The target is a thioesterase domain-containing protein from Alphaproteobacteria.

Target sequence: MPSAQPDPAGPRVRASGCQQMVGFRIDLSHADGHARCHLDIGAQHLNSQDVLHGGIIAMVMDVACGNAASAYFDRQEHPPVVTVSLNTNYLAAVDRGRVTGIGRVTGGGRKLAYVNGELLHEDGTLIATATGVFKRHRLVR

Starting antibody Fv, numbered sequentially along each chain: VH: EVQLQESGPSLVKPSQTLSLTCSVTGDSISSGLWSWIRKFPGNKLEYMGYIDLSGYTDYHPSLKSRISITRDTSKNQYYLQLNSVTTEDTATYYCARGGAFYWGQGTSVTVSS VL: DIVLTQSPATLSVTPGDSVSLSCRASQSVGIFLHWYQQKSHESPRLLIKYASVLQSGIPSRFSGSGSGTDFTLSINSVETEDFGMYFCQQGDDYPRTFGGGTKLEIK

Modelled complex:
């Protein structure tokens, strides 16, 4: 089973169905302000060649990039965002260990954010890169 | 093949700043995760910290007030600065790729008057 | 900090002996426990990653087992080139930490 979300002291926030199924962790605690998504690779994440599935790679980066865009739009409210595009380049195969998607906003305005993503293995391997466009969901202000 | 080579002074006086360079060949330091580790006399190893592809750094809590890890991607080098050294900082210093998966050759540093 | 306790501190053996080195963590590190060898005048090299995965290029006489808090590095039929220091390292939580080492020496 994937590990539970760490949150020993705060209010309980229910993990989404996707997060529960896949087991990634969202991490907004870093001082650089970039969003991170961590995944401990298990057998359920591997493709038929026993390497980390390209769809899981894309999802981890989508989560990291989307959270970066959400924080860019409003650091306090973290409004929901939708993915408009995510273009992923796959650079290396991995099959175990901890990977981290890192998302950072490179530009944007009130409605759109442009985000770069990287997926880094803990051994130093750069697994994939991404570029994406995220749209702020409408919130009544 | 990725190769890491440490360089810097072998002797530093107490209260000075220790500055070391890691030169990397065979891979770009603008991707990946790049660490400093040291080994004290008596074979004790300490993970000092790292810099990742985004430029984020994280440091051992005991060193946080006096350590800095930086990089120059145009030279494919990353650096360790350790301020206000004492004789207890005498060690062999290693750069490493990843958490500690691939190690450089190491450079001995003695802190003494 | 997660403390890793290695035992024994020194292990004296004759080539051909089979040995086991212990690493105990002060709290669970899951499978994020790695083993390194350091021979005299050399840098550490990775032997075993993720408790049990043999690193490419490492002889099959080396093996690792364990999860959580108790880990073992085994060397089947020690060779003269195996003498040196052995370290465990946890990569589960910050700060990353090393054990105190086991010296494998000739009897």
């Amino acid at each position: 089973m994937p590990s539970a979300q760490p949150d020993p002291a705060g209010p309980r926030v229910r993990a989404s169905g996707c997060q529960q199924m896949v087991g990634f962790r969202i991490d907004l605690s870093h001082a650089d302000g970039h969003a991170r998504c961590h995944l401990d690779i298990g057998a359920q994440h591997l493709n038929s060649q026993d390497v980390l599935h390209g769809g899981i790679i894309a999802m981890v980066m989508d989560v990291a990039c989307g959270n970066a865009a959400s924080a860019y739009f409003d650091r306090q409210e973290h409004p929901p965002v939708v993915t408009v595009s995510l273009n992923t380049n796959y650079l290396a195969a991995v099959d175990r260990g901890r990977v981290t998607g890192i998302g950072r906003v490179t530009g944007g305005g009130r409605k759109l954010a442009y985000v770069n993503g990287e997926l880094l293995h803990e051994d130093g391997t750069l697994i994939a890169t991404a570029t994406g466009v995220f749209k702020r969901h409408r919130l009544v202000r | 093949e990725v190769q890491l080579q440490e360089s810097g002074p072998s002797l530093v006086k107490p209260s000075q700043t220790l500055s070391l360079t890691c030169s990397v060949t065979g891979d770009s330091i603008s991707s990946g995760l790049w660490s400093w580790i040291r080994k004290f006399p008596g074979n004790k190893l300490e993970y000092m910290g790292y810099i990742d592809l985004s430029g984020y750094t994280d440091y051992h809590p005991s060193l946080k007030s006096r350590i800095s890890i930086t990089r120059d991607t145009s030279k494919n080098q990353y650096y360790l600065q350790l301020n206000s050294v004492t004789t207890e900082d005498t060690a062999t210093y290693y750069c490493a790729r990843g958490g500690a998966f691939y190690w450089g050759q190491g450079t001995s540093v003695t802190v003494s008057s | 900090d997660i403390v890793l306790t290695q035992s024994p501190a020194t292990l004296s053996v004759t080539p051909g002996d089979s040995v086991s080195l212990s690493c105990r963590a002060s709290q669970s590190v899951g499978i994020f426990l790695h083993w390194y060898q350091q021979k005299s005048h050399e840098s550490p090299r990775l032997l075993i990653k993720y408790a049990s995965v043999l690193q490419s290029g490492i002889p099959s006489r080396f093996s690792g087992s364990g999860s959580g808090t108790d880990f073992t590095l085994s060397i089947n039929s020690v060779e003269t080139e195996d003498f040196g220091m052995y370290f465990c390292q946890q990569g589960d939580d910050y700060p990353r930490t090393f054990g105190g080492g086991t010296k494998l020496e000739i009897k």

All structures and outcomes below are a structural model's predictions, plausible but not verified by measurement.

## Candidate 1

The binder bearing VH L53H, VL F32D and VL Y50K is predicted to engage the target far less tightly than the starting design, which remains the current lead. VH Leu53 ordinarily rests against target Glu118 and Leu120, while the rings of VL Phe32 and VL Tyr50 together cover target Asp40, Arg96, Gly97, Arg98 and Glu122. With polar or charged replacements, no reliable binding geometry emerges. Lost packing is a likely cause, though the three effects cannot be separated.

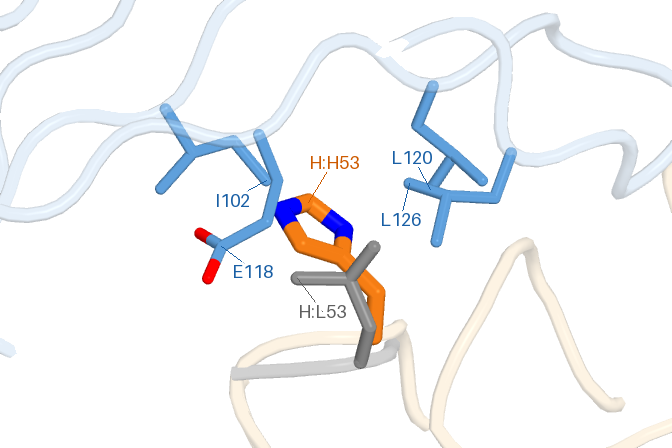
VH L53H is overlaid on the lead's pose near target Glu118 and Leu120, with the old side chain gray, the new one orange and target residues blue. These views use one predicted model apiece and draw its polar contacts as dashes; the description keeps to bonds found in a majority of the models.

## Candidate 2

In the VH Y56H variant, the modelled bond with the target is far weaker than in the current lead. The tyrosine hydrogen-bonds to target His30 and lies against His30, Asp32 and Arg36. The variant cannot be placed with confidence, perhaps because the smaller ring cannot span this patch.

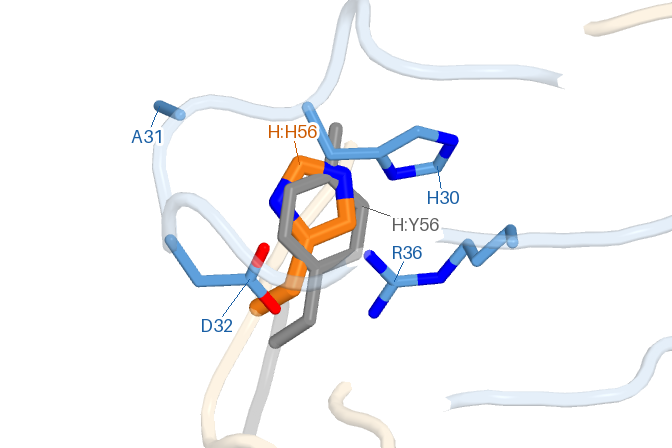
VH Y56H is overlaid on the lead's pose beside target His30, Asp32 and Arg36.

## Candidate 3

If VH L33I is introduced, the predicted verdict for binding is severe impairment. The leucine meets target Leu120, whereas the isoleucine variant has no dependable pose. Since the two side chains are isomers, shape probably matters here as well as hydrophobicity.

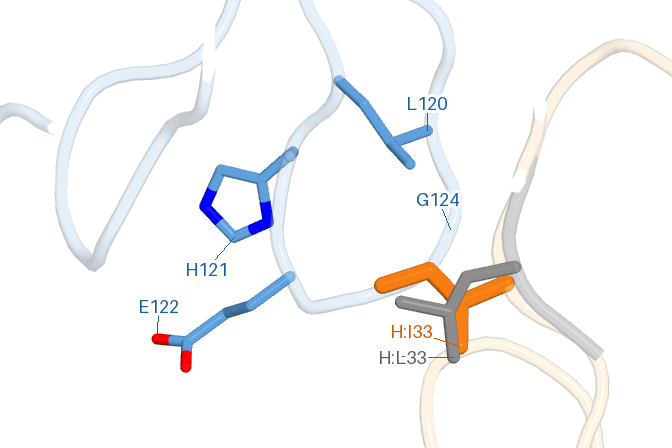
VH L33I is superimposed on the lead's pose near target Leu120 and His121.

## Candidate 4

Relative to the current lead, VL D92Y is expected to make the Fv a much poorer binder. The aspartate holds target Arg98 through a salt bridge and a backbone hydrogen bond. Tyrosine lacks the negative charge, which may explain why the variant finds no convincing fit.

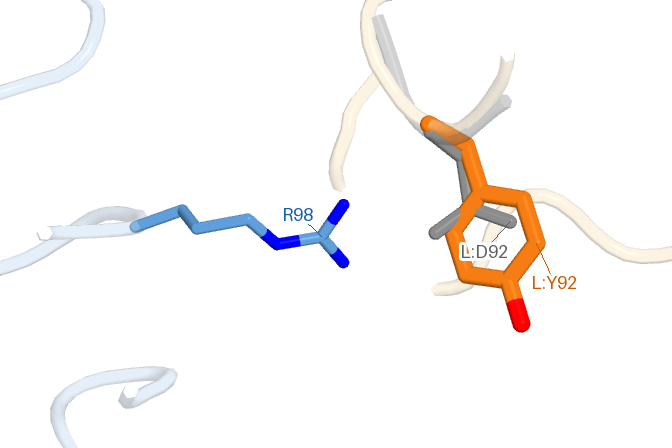
VL D92Y is overlaid on the lead's pose next to target Arg98.

## Candidate 5

The binder bearing VL F32D alone is predicted to engage the target less tightly than the current lead does. The phenyl ring lies across target Asp40, Gly97, Arg98 and Glu122. The variant's placement is uncertain, but aspartate would plausibly sacrifice that broad contact and bring a negative charge near two acidic residues.

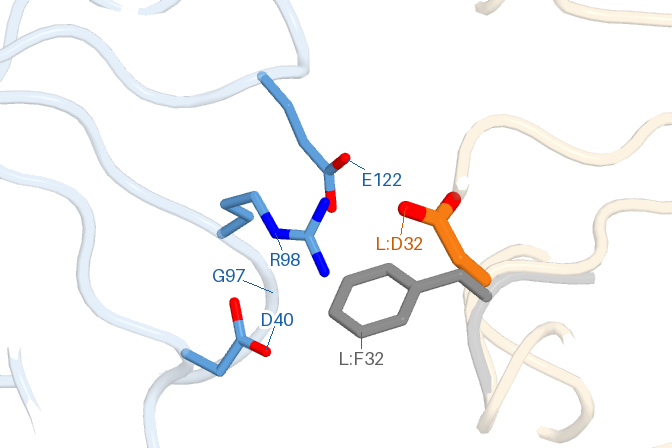
VL F32D is set on the lead's pose among target Asp40, Gly97, Arg98 and Glu122.

## Candidate 6

In the VH G32S variant, the computed bond with the target is much weaker than in the current lead. The glycine only grazes target Leu120 and Gly124, yet serine leaves the complex poorly defined. Such light contacts do not explain the loss; the loop may need glycine's small size or backbone freedom.

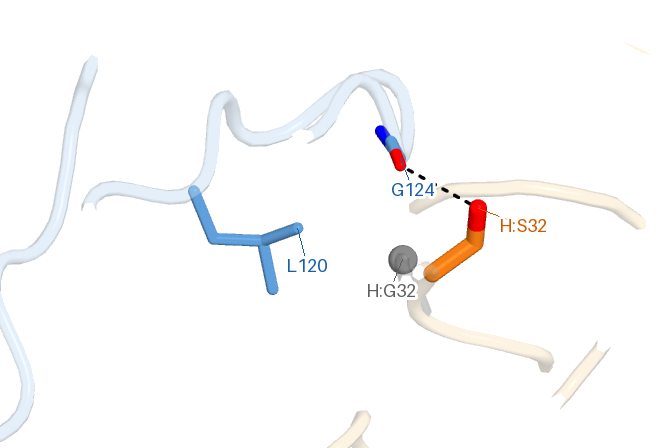
VH G32S is shown with target Leu120 and Gly124.

## Candidate 7

If VH S31L, VH G32F and VL Y50H are introduced, the forecast for binding is a steep decline. In the lead, VH Ser31 touches target Leu126, and VL Tyr50 covers target Arg96 and Gly97 while hydrogen-bonding to Glu122. No trustworthy pose results. Crowding at VH position 32 or loss of the tyrosine's reach could contribute.

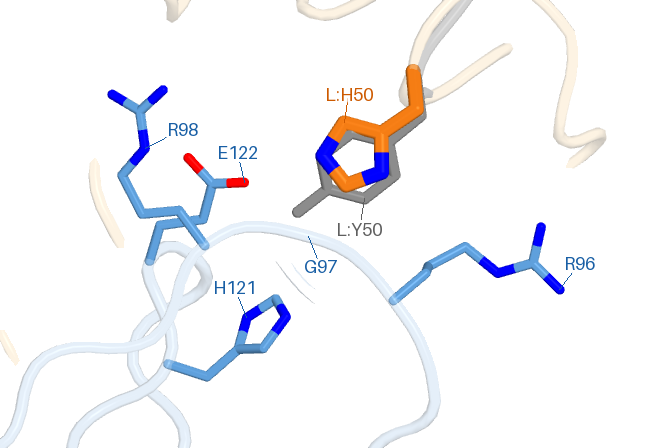
VL Y50H is overlaid on the lead's pose near target Arg96, Gly97 and Glu122.

## Candidate 8

Relative to the current lead, VH G32Q yields a far poorer predicted binder. The glycine's faint contact with target Leu120 and Gly124 again gives way to an uncertain pose. That small serine and longer glutamine both fare badly suggests a need for glycine itself.

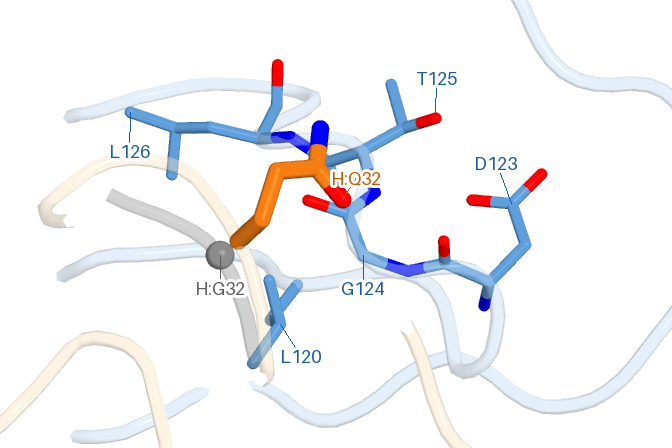
VH G32Q is superimposed on the lead's pose near target Leu120, Gly124 and Leu126.

## Candidate 9

The binder bearing VH S54T is predicted to engage the target far more tightly than the current lead does, and it becomes the new lead. Serine hydrogen-bonds to target Arg36, whereas threonine settles against target Ile102 instead. Its extra methyl group probably supplies a nonpolar contact worth more than the hydrogen bond, for which water competes.

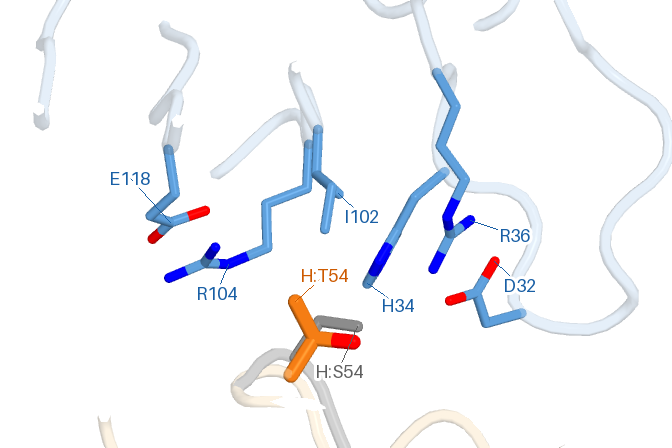
VH S54T is shown with target Arg36, Ile102 and Arg104.

## Candidate 10

In the variant combining VH G32D, VH R97K and VL Y50T, the modelled bond is far weaker than in the current lead. VH Gly32 and VH Arg97 both adjoin target Gly124, and VL Tyr50 hydrogen-bonds to target Glu122. Their replacements give no reliable arrangement. The result fits a need for the glycine, but does not isolate it.

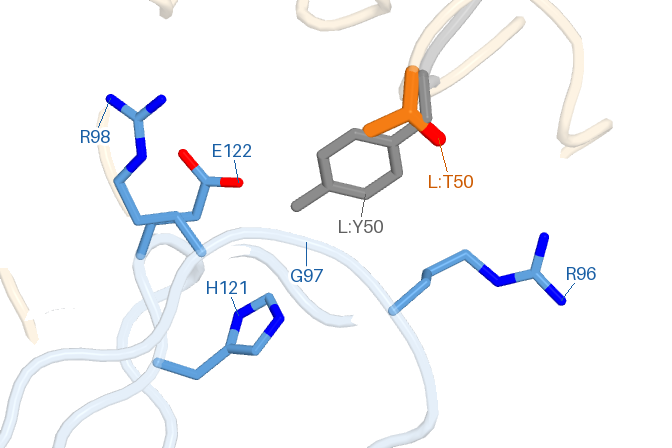
VL Y50T is overlaid on the lead's pose beside target Arg96, Gly97 and Glu122.

## Candidate 11

If VH L33H is introduced, binding is expected to suffer greatly. The leucine's contact with target Leu120 disappears, histidine finds no lasting partner, and the Fv shifts on the target. Together with the isoleucine result, this suggests that the site needs both the shape and the nonpolar character of leucine.

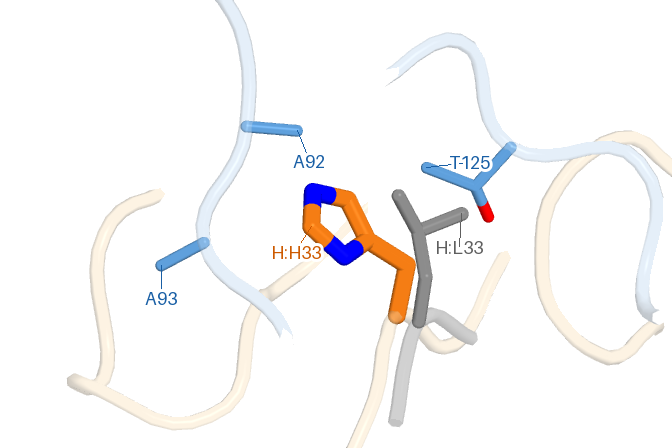
VH L33H is shown near target Ala92, Ala93 and Thr125, with the old binder laid onto the new pose.

## Candidate 12

Relative to the current lead, VH S31R with VH G99L makes a better predicted binder, and both substitutions are carried forward. VH Arg31 keeps the contact with target Leu126, and VH Leu99 keeps the main-chain hydrogen bond with target Glu122. Nearby, VH Phe101 now also leans on that glutamate. A closer fit of CDR-H3 may account for the gain, although neither substitution can be credited alone.

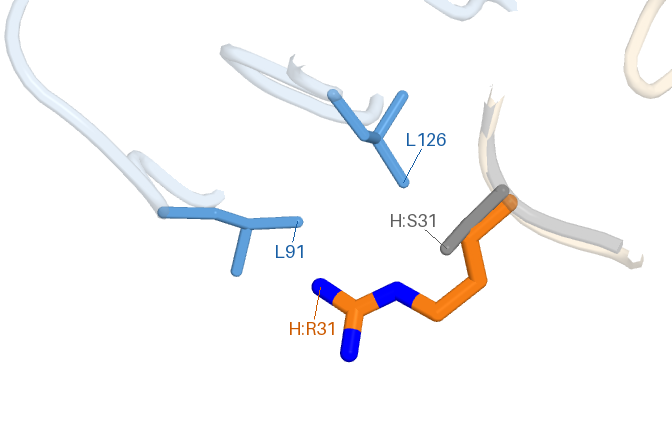
VH S31R is shown with target Leu91 and Leu126.

## Candidate 13

The binder bearing VH Y56D is computed to hold the target far less tightly than the current lead does. In place of the ring's packing against target His30 and Asp32, aspartate hydrogen-bonds to His30 and forms a salt bridge with target Arg36. However, it also presses against the like-charged target Asp32, and VL Asp92 now lies close to target Asp40. Repulsion and loss of the large ring apparently outweigh the new polar bonds.

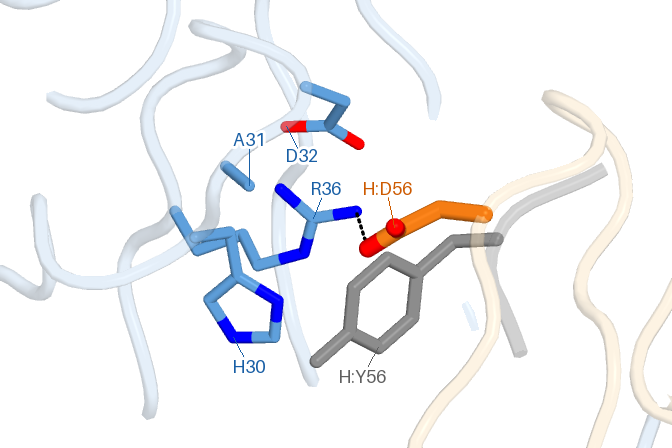
VH Y56D is shown with target His30, Asp32 and Arg36.

## Candidate 14

In the variant with VH I29V, VL D93L and VL R96P, the predicted bond is stronger than in the current lead, so all three are kept. VL Leu93 reaches target Ser3, where the aspartate had no stable contact. VL Pro96 has no steady partner, but removes a positive charge from beside target Arg98. VH position 29 makes no lasting contact before or after. Added packing and relieved repulsion are both plausible contributors.

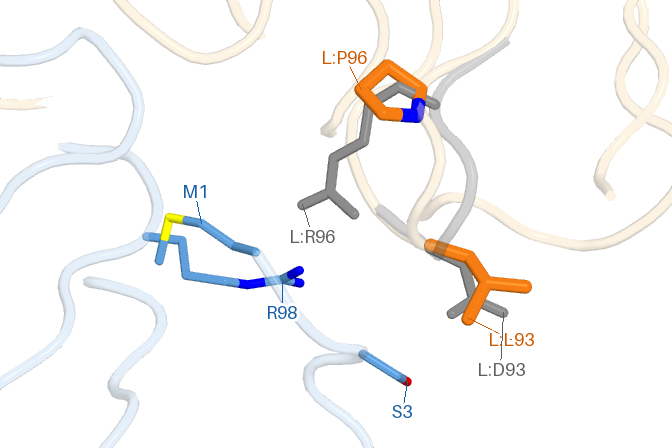
VL D93L and VL R96P are shown with target Met1, Ser3 and Arg98.

## Candidate 15

If VH Y50W, VH D52W and VL Y94L are introduced, the computed verdict is severe impairment. Of the original residues, only VH Asp52 engages the target steadily, through a salt bridge to Arg36. The variant has no well-defined pose, possibly because it loses that bridge while adding two bulky tryptophans.

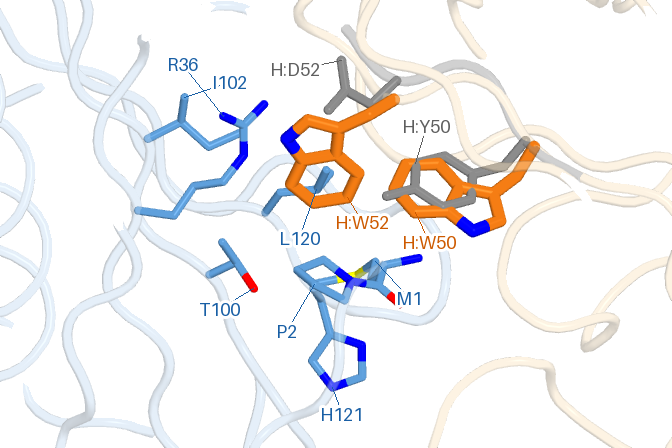
VH D52W and VH Y50W are overlaid on the lead's pose near target Arg36, Ile102 and Leu120.

## Candidate 16

Relative to the current lead, VH L99F gives a roughly equivalent predicted binder, and leucine stays. Phenylalanine preserves the main-chain hydrogen bond with target Glu122 and adds packing against target Met1 and Glu122. The extra contact brings no evident benefit, so the backbone interaction may matter more than further bulk.

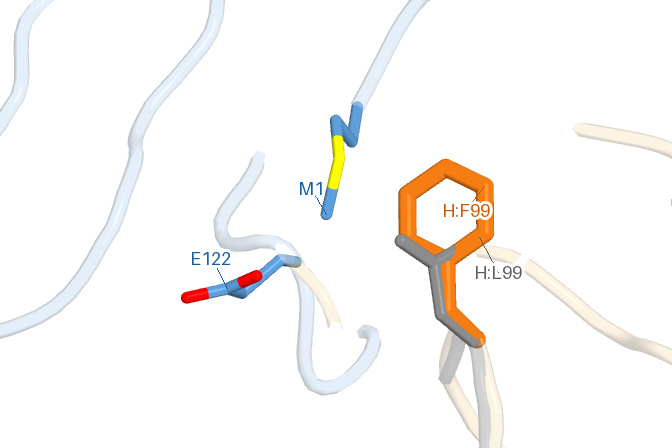
VH L99F is shown with target Met1 and Glu122.

## Candidate 17

The binder bearing VH S28L, VH L99G and VL L93D is predicted to engage the target far less tightly than the current lead does. In the lead, VH Ser28 has no steady partner, VH Leu99 bonds to the backbone of target Glu122, and VL Leu93 touches target Ser3. The variant cannot be placed reliably. Two substitutions restore residues that earlier leads tolerate, so the contacts do not fully explain so large a loss.

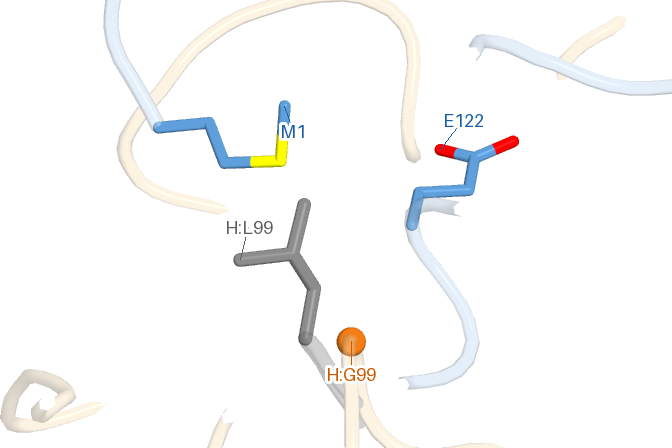
VH L99G is superimposed on the lead's pose beside target Met1 and Glu122.

## What the target wants

Candidate 14 is the best design overall, with far better predicted binding than the start. It carries VH I29V, S31R, S54T and G99L, together with VL D93L and R96P.

Final sequence: VH: EVQLQESGPSLVKPSQTLSLTCSVTGDSVSRGLWSWIRKFPGNKLEYMGYIDLTGYTDYHPSLKSRISITRDTSKNQYYLQLNSVTTEDTATYYCARGLAFYWGQGTSVTVSS VL: DIVLTQSPATLSVTPGDSVSLSCRASQSVGIFLHWYQQKSHESPRLLIKYASVLQSGIPSRFSGSGSGTDFTLSINSVETEDFGMYFCQQGDLYPPTFGGGTKLEIK

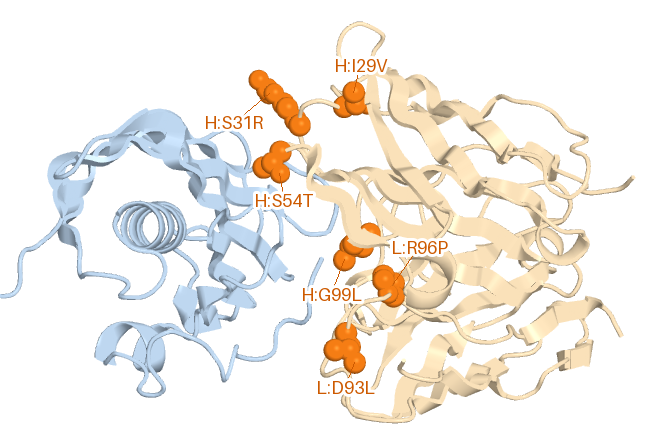
The final complex shows the target in pale blue and the binder in pale orange, with side chains that differ from the start as orange spheres.

The predictions favor closely fitted packing on the target's strands. Threonine at VH position 54, the only substitution that helps in isolation, meets target Ile102 and Arg104, while VH Leu33 and VH Leu53 meet target Leu120 and Glu118, respectively. Large aromatic rings suit the polar patches: VH Tyr56 at target His30 and Asp32, and VL Phe32 and VL Tyr50 around target Gly97 and Glu122. Acidic VH Asp52 and VL Asp92 pair with target Arg36 and Arg98.

The favored design also sets VH Arg97, Leu99 and Phe101 along the target loop from Glu122 to Gly124, with VH Arg31 at target Leu126 and VL Leu93 at target Ser3. Leucine and phenylalanine serve about equally at VH position 99. Preferences at positions changed only in groups, or never changed, are less certain.

The predictions argue against replacing VH Gly32, reshaping VH Leu33, shrinking the interface rings, removing the salt-bridging aspartates, or placing like charges near target Asp32, Asp40 and Arg98.